User: The target is a relaxase/mobilization nuclease domain-containing protein from Enterobacteriaceae.

Target sequence: MIVGFSRHGTGGGAGPVGYVIDKTRPGREDSPPEVLRGSPDATRKLIDSLDFRHKYTSGVLSFAPEEKVTPEMEREFMDRFEQVAFAGLEADQYNILWVRHTHAGHHELHFVTPR

Starting binder: EPEYENLSPEELREKLLEMEAEAVKKAKKIAGDSAEDEKKRFAIYRKLLDDEVKLWLKWEKGQEEKEKKQQ

Predicted starting complex, target first:
């Protein structure tokens, strides 16, 4: 498992949200992105509403092709990420979008969260 | 506790990659395919995730404070 954090996001929400949900990119047609948690529209709108220079963070949990990733494991990784990243916040005090990608022949869990 | 908040973005990425390489090395020492072996590999990656998210949050918070001082 490799974890990639993007640098601070300075653009609007359409870029990062559009990238993770776009079904038309090469290789994605037969294995389209699947939203696991959150709402692409809500996350995009929240990012667009911010007046900070760095409006969002995005990243990926990337697994090797030989690594088994079950739906239960996905839930545990997403839960642990949120528990650590948003410690001290209630569920209605933060926003995060999770999207599964499998089109590259391995499991990827992408996230986008407004700052 | 190390002063990770002062890392450059490149240094942060290198530290994260080092932590990941160590976790992969540990996971590869578990060679079996039993349910117990899968559970051990999973626990290694869960700890890696916890440690990386904590490091990233400390780094992000430090960057925020630097931005406030510049304004």
């Amino acid at each position: 498992m490799i974890v990639g954090f993007s640098r601070h996001g300075t653009g609007g929400g359409a870029g990062p949200v559009g990238y993770v949900i776009d079904k038309t990119r090469p290789g994605r047609e037969d294995s389209p992105p699947e939203v696991l948690r959150g709402s692409p529209d809500a996350t995009r709108k929240l990012i667009d509403s911010l007046d900070f220079r760095h409006k969002y963070t995005s990243g990926v949990l990337s697994f090797a092709p030989e690594e088994k990733v079950t739906p239960e494991m996905e839930r545990e990784f997403m839960d642990r990420f949120e528990q650590v990243a948003f410690a001290g916040l209630e569920a209605d005090q933060y926003n995060i979008l999770w999207v599964r990608h499998t089109h590259a022949g391995h499991h990827e869990l992408h996230f986008v969260t407004p700052r | 506790e190390p002063e990770y908040e002062n890392l450059s973005p490149e240094e942060l990425r290198e530290k994260l990659l080092e932590m990941e390489a160590e976790a992969v090395k540990k996971a590869k020492k578990i060679a079996g395919d039993s349910a117990e072996d899968e559970k051990k590999r999973f626990a290694i990656y869960r700890k890696l995730l916890d440690d990386e998210v904590k490091l990233w949050l400390k780094w992000e918070k430090g960057q925020e404070e630097k931005e406030k001082k510049q304004q």

Reply: All structures and binding effects here are computed rather than measured, so they may be mistaken.

User: What does Glu38→Leu/Tyr45→Gln do to the binder?

Reply: This variant scores below the starting design. The binder's Tyr45, in helix 3, lies against the target's Met1, Glu67 and Phe77 and hydrogen-bonds to that glutamate, while binder Glu38 only grazes target Lys68. The variant cannot be placed reliably, so blaming the lost ring is an inference.

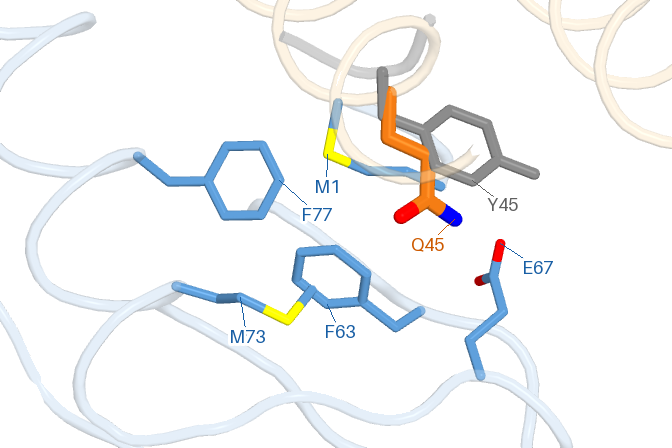
Tyr45→Gln, overlaid on the earlier pose, with the old side chain gray, the new one orange, and target Met1, Phe63, Glu67, Met73 and Phe77 blue. Only one of the repeated predictions is pictured each time, with dashes for its possible hydrogen bonds; a bond that most other predictions lack is treated as absent in the text.

User: What about Arg46→Leu?

Reply: It is expected to enhance affinity, and this variant becomes the parent sequence. Arginine forms a salt bridge with target Glu76, whereas leucine rests against target Phe77 and Arg80. Nonpolar packing seems worth more here than the charge pair, and removing a positive charge near Arg80 may also help.

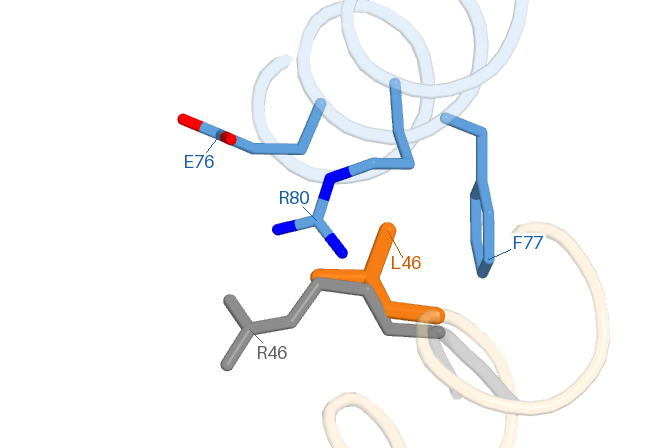
Arg46→Leu beside target Glu76, Phe77 and Arg80.

User: And Phe42→Leu/Leu46→Arg?

Reply: The pair is predicted to be damaging. Binder Phe42 covers target Met73, Glu76 and Phe77, but leucine reaches only Phe77. The restored arginine regains its salt bridge while sitting near the like charge of target Arg80, and binder Tyr45 loses hold of target Glu67. The reversal alone could explain the decline.

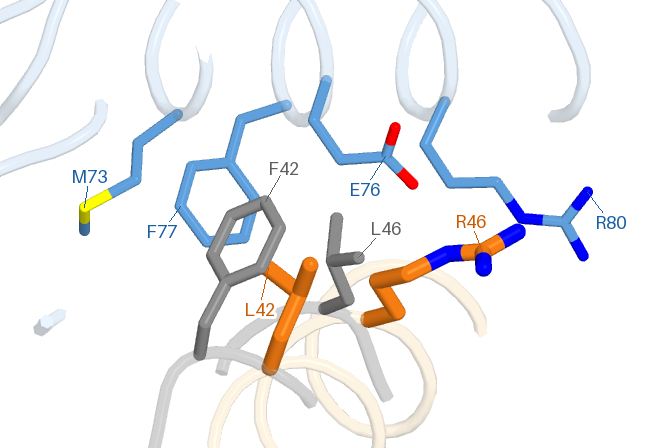
Phe42→Leu/Leu46→Arg with target Met73, Glu76, Phe77 and Arg80.

User: How does Pro9→Phe/Tyr45→Ile fare?

Reply: It scores far below the parent sequence, with no dependable binding arrangement. Binder Pro9, in helix 2, has no lasting target contact, so suspicion falls on position 45, where isoleucine offers neither ring nor hydroxyl. An effect of the proline mutation on the fold remains possible.

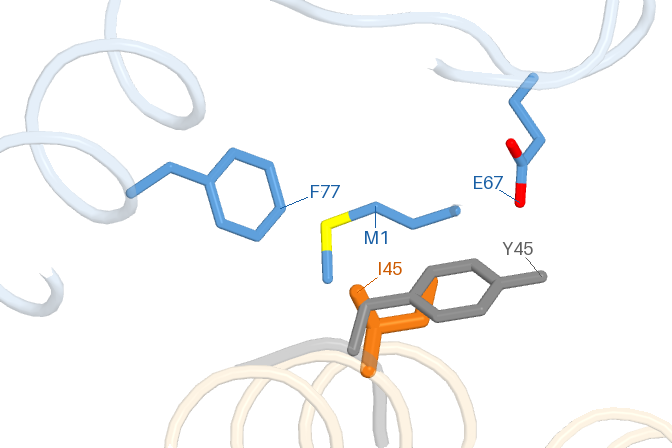
Tyr45→Ile near target Met1, Glu67 and Phe77.

User: What happens with Asp50→Glu/Glu52→Ala?

Reply: This is predicted to be advantageous, and both mutations are carried forward. In the parent sequence, Asp50 hardly reaches target Arg80 and Val84. Glutamate, one carbon longer, forms a salt bridge with the first and leans on the second. Alanine at 52 keeps the contact with target Val3, perhaps suiting that nonpolar neighbour better than an acid does. Either mutation could supply the gain.

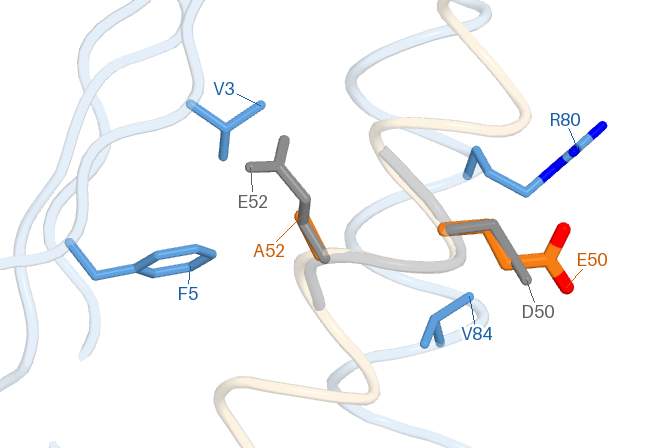
Asp50→Glu/Glu52→Ala with target Val3, Phe5, Arg80 and Val84.

User: And Glu50→Tyr/Val53→Ile?

Reply: Together they are expected to reduce affinity. Tyrosine still touches target Val84 but gives up the salt bridge, a plausible cause. Isoleucine meets the same target residues as valine: Phe81, Val84 and Ala85. Elsewhere, binder Trp56 gains target Ser6, while binder Lys54 and Leu57 lose Val84 and Ala85, respectively.

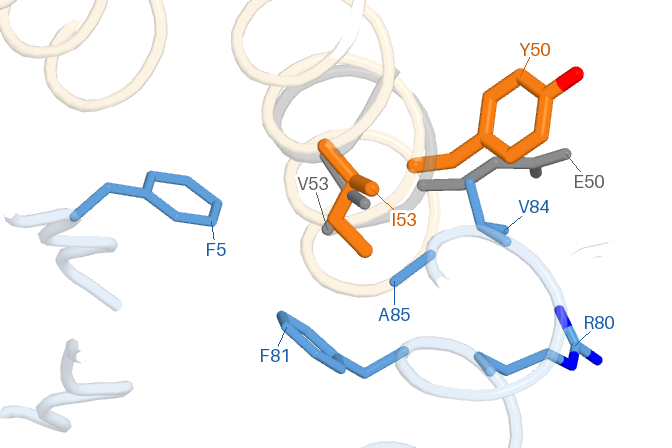
Glu50→Tyr/Val53→Ile among target Phe5, Arg80, Phe81, Val84 and Ala85.

User: What does Leu46→Gln do?

Reply: It is predicted to be severely damaging. Leucine sits against target Phe77 and Arg80, and with glutamine no trustworthy complex emerges. Since this lone mutation puts in a polar group of similar size, it suggests that the site needs hydrophobic character.

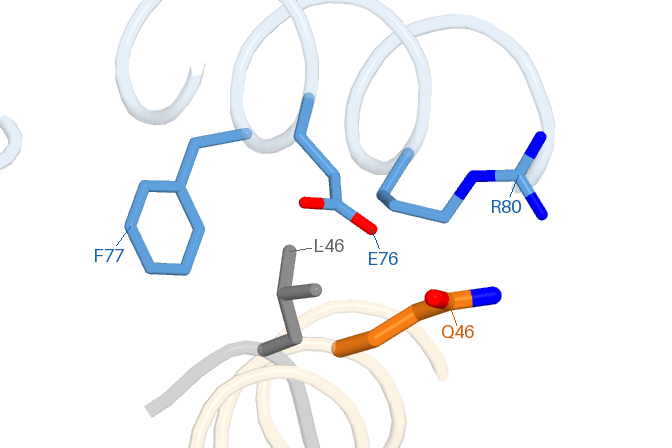
Leu46→Gln near target Glu76, Phe77 and Arg80.

User: How about Glu20→Asn/Glu64→Asp?

Reply: The variant scores above the parent sequence and replaces it. In binder helix 2, Asn20 preserves the packing against target Ile2 and the hydrogen bond to the backbone of target Val3. Binder Asp64 keeps the salt bridge to target Arg115, though not the packing. The contacts do not explain the gain, but shorter side chains may be less costly to hold still.

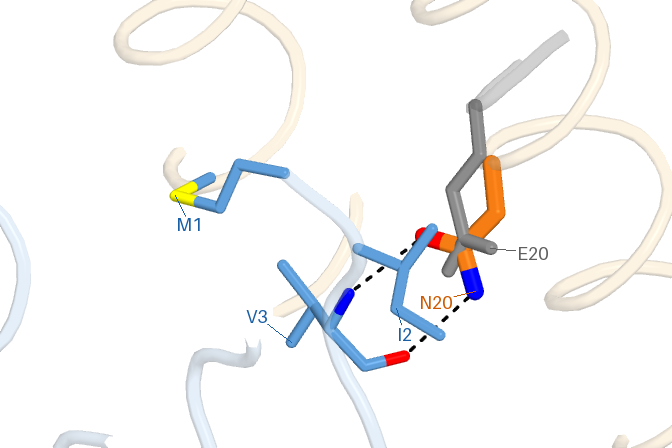
Glu20→Asn beside target Met1, Ile2 and Val3.

User: What comes of Phe42→His/Leu48→Phe?

Reply: These mutations are expected to reduce affinity. The more polar histidine retains target Met73 but loses Glu76 and Phe77, which may outweigh the new contacts of binder Phe48 with target Met1 and binder Leu46 with Glu76. Binder Tyr45 also loses its hydrogen bond to the Met1 backbone, and binder Leu57 leaves target Ala85.

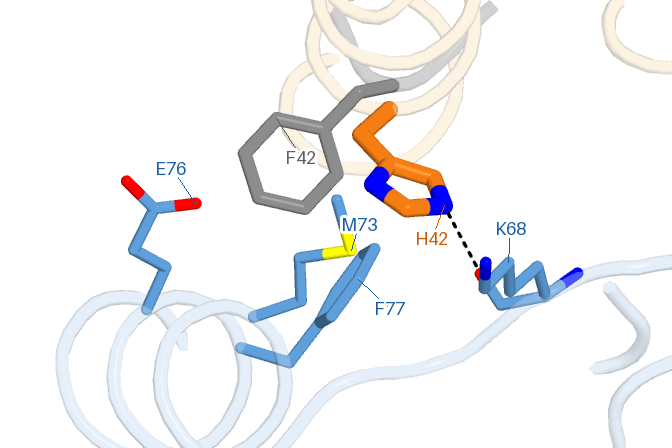
Phe42→His with target Lys68, Met73, Glu76 and Phe77.

User: And Glu50→Asn/Glu67→Leu in the binder?

Reply: That scores below the parent sequence. Short, neutral asparagine only brushes target Arg80 and Val84, so the salt bridge goes, although binder Leu49 now touches Arg80. Leucine at 67 cannot keep the hydrogen bond to target His54. Either polar loss could matter.

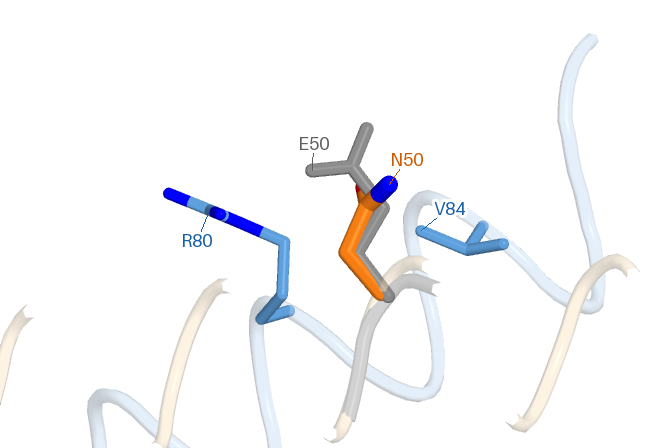
Glu50→Asn beside target Arg80 and Val84.

User: What about the binder mutations Leu57→Ala/Glu67→Asp?

Reply: They are predicted to be tolerated, with little change, and the parent sequence stays. Alanine no longer reaches target Ala85, and aspartate drops the hydrogen bond to target His54. Both contacts appear dispensable, which points to position 50 as the likelier problem in the previous variant.

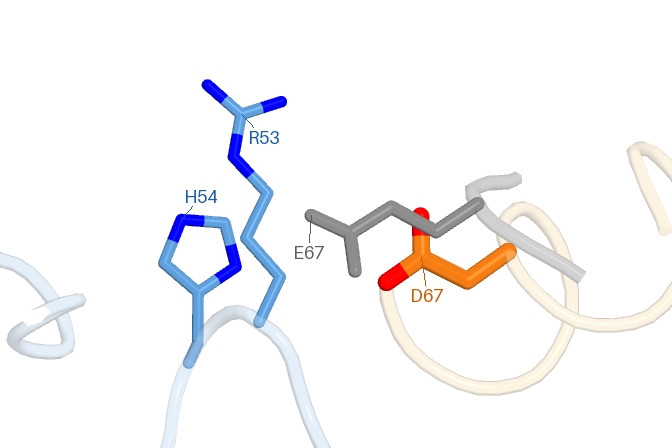
Binder Glu67→Asp near target Arg53 and His54.

User: How does Asn20→His/Asp64→Glu compare?

Reply: It is predicted to be damaging. Histidine stays against target Ile2 but loses the backbone hydrogen bond to target Val3, and glutamate at 64 now scarcely meets target Arg115. Binder Tyr45 loses its bond to the target's Met1 backbone, and binder Leu48 leaves Val3, suggesting a looser grip on the target's N-terminus.

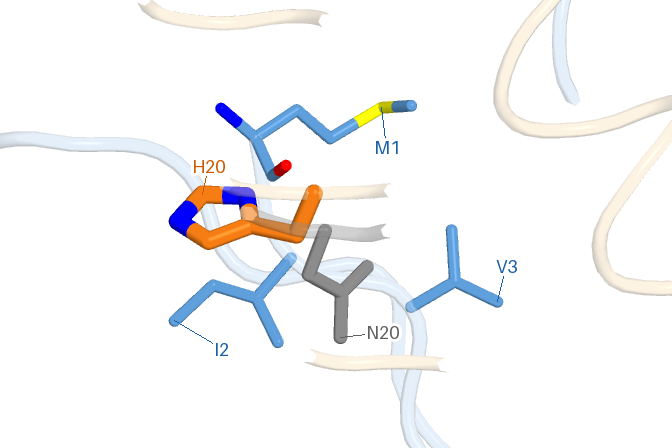
Asn20→His with target Met1, Ile2 and Val3.

User: What is the effect of Phe42→Met/Trp56→His?

Reply: The pair is expected to enhance affinity and joins the parent sequence. Flexible, nonpolar methionine spans target Met73, Glu76 and Phe77, as phenylalanine does. Histidine keeps target Phe5 but gives up target Arg7 and Thr57. Binder Glu60 now settles against Thr57, and its backbone hydrogen-bonds to target Arg115. The smaller ring may make room for this, though neither mutation is tested alone.

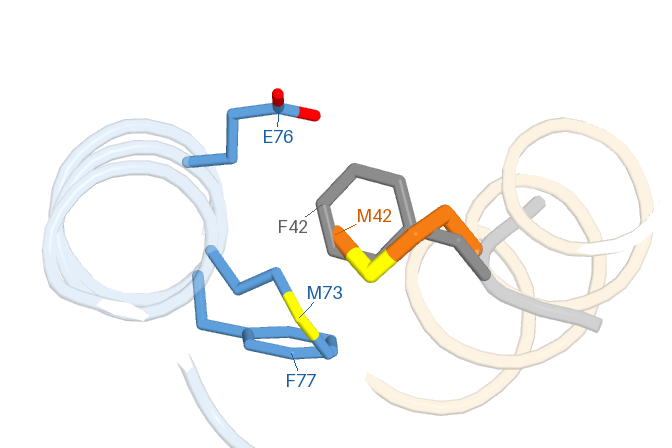
Phe42→Met beside target Met73, Glu76 and Phe77.

User: And Val53→Ile/Leu57→Gln?

Reply: This variant scores about level with the parent sequence and is not kept. Isoleucine matches valine's contacts with target Phe81, Val84 and Ala85, while glutamine still touches Ala85 and adds a hydrogen bond to its backbone. Binder Glu60 loses its newly gained contacts, possibly offsetting that bond.

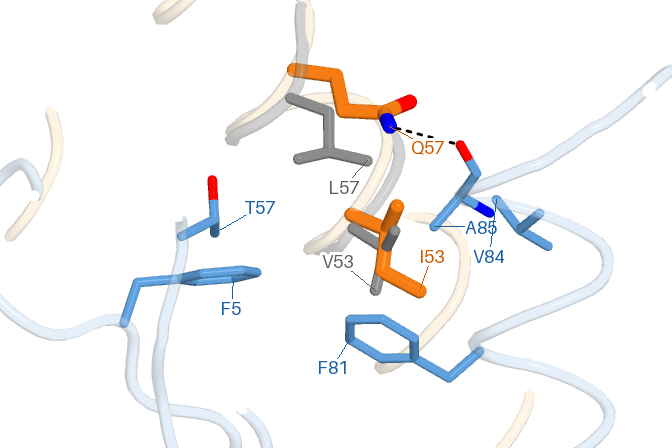
Val53→Ile/Leu57→Gln among target Phe5, Thr57, Phe81, Val84 and Ala85.

User: What about Val24→Ile/Leu57→Gln?

Reply: It is predicted to be tolerated without real gain, leaving the parent sequence unchanged. Either side chain at 24, in helix 2, only skims target Met1 and Ile2. Glutamine again bonds to the backbone of target Ala85, perhaps merely replacing a hydrogen bond to water.

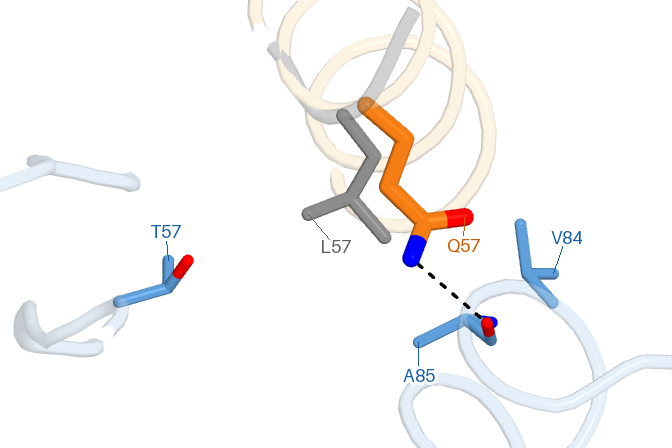
Leu57→Gln near target Thr57, Val84 and Ala85.

User: How does Asn20→Phe/Asp64→Tyr fare?

Reply: It scores below the parent sequence. Phenylalanine lies against target Ile2 and Val3 without the backbone hydrogen bond, and tyrosine meets target His54 and Arg115 without the salt bridge. Binder Leu48 shifts from Val3 to target Met1, binder Leu49 leaves Val3, and binder Tyr45 loses its bond to Met1. Aromatic packing apparently fails to replace the polar interactions.

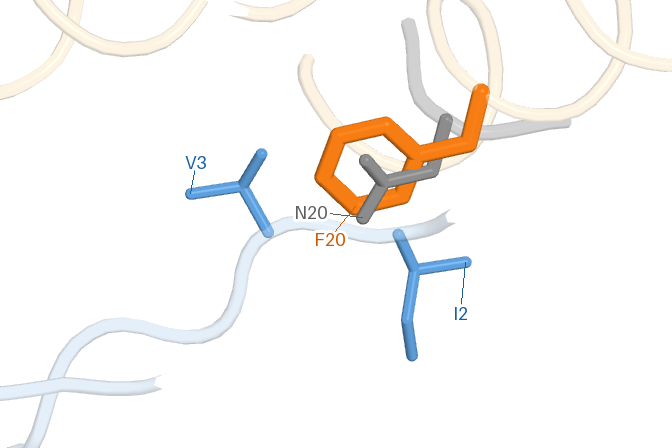
Asn20→Phe beside target Ile2 and Val3.

User: Which design comes out best, and what does this target want from a binder?

Reply: The best carries Glu20→Asn/Phe42→Met/Arg46→Leu/Asp50→Glu/Glu52→Ala/Trp56→His/Glu64→Asp. It scores far above the start, and its interface is modelled with confidence.

Final binder: EPEYENLSPEELREKLLEMNAEAVKKAKKIAGDSAEDEKKRMAIYLKLLEDAVKLHLKWEKGQDEKEKKQQ

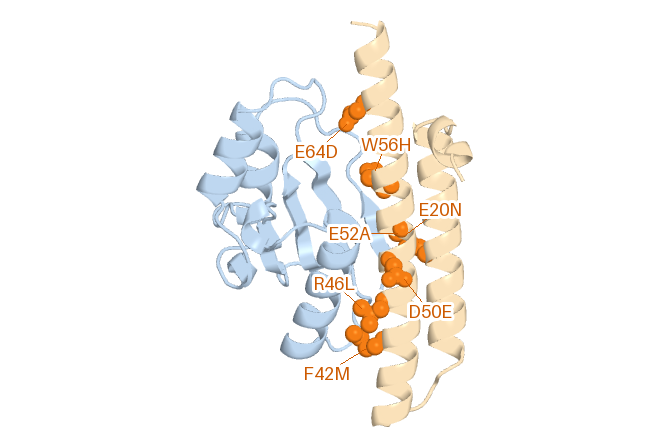
The whole final complex, with the target pale blue, the binder pale orange and side chains that differ from the start as orange spheres.

The predictions favor a largely nonpolar face on binder helix 3, laid against target Met73, Phe77, Phe81 and Val84. The clearest case is leucine at 46, which outranks both arginine and glutamine in single mutations. Around it, the binder does well with methionine or phenylalanine at 42, a tyrosine at 45 that both packs and hydrogen-bonds, and valine or isoleucine at 53. Binder Leu49 is central too, though never varied. Alanine at 52 and histidine at 56 suffice against target Val3 and Phe5.

Beside that face, they favor polar side chains of suitable length: asparagine at 20 for the backbone of target Val3, glutamate at 50 for target Arg80, and aspartate at 64 for target Arg115. These preferences rest on paired mutations and are less certain. Binder positions 24, 57 and 67 appear permissive.

The predictions argue against a polar residue at 46, replacing the tyrosine at 45, leucine or histidine at 42, removing the charge at 50, and putting rings in place of the polar contacts at 20 and 64.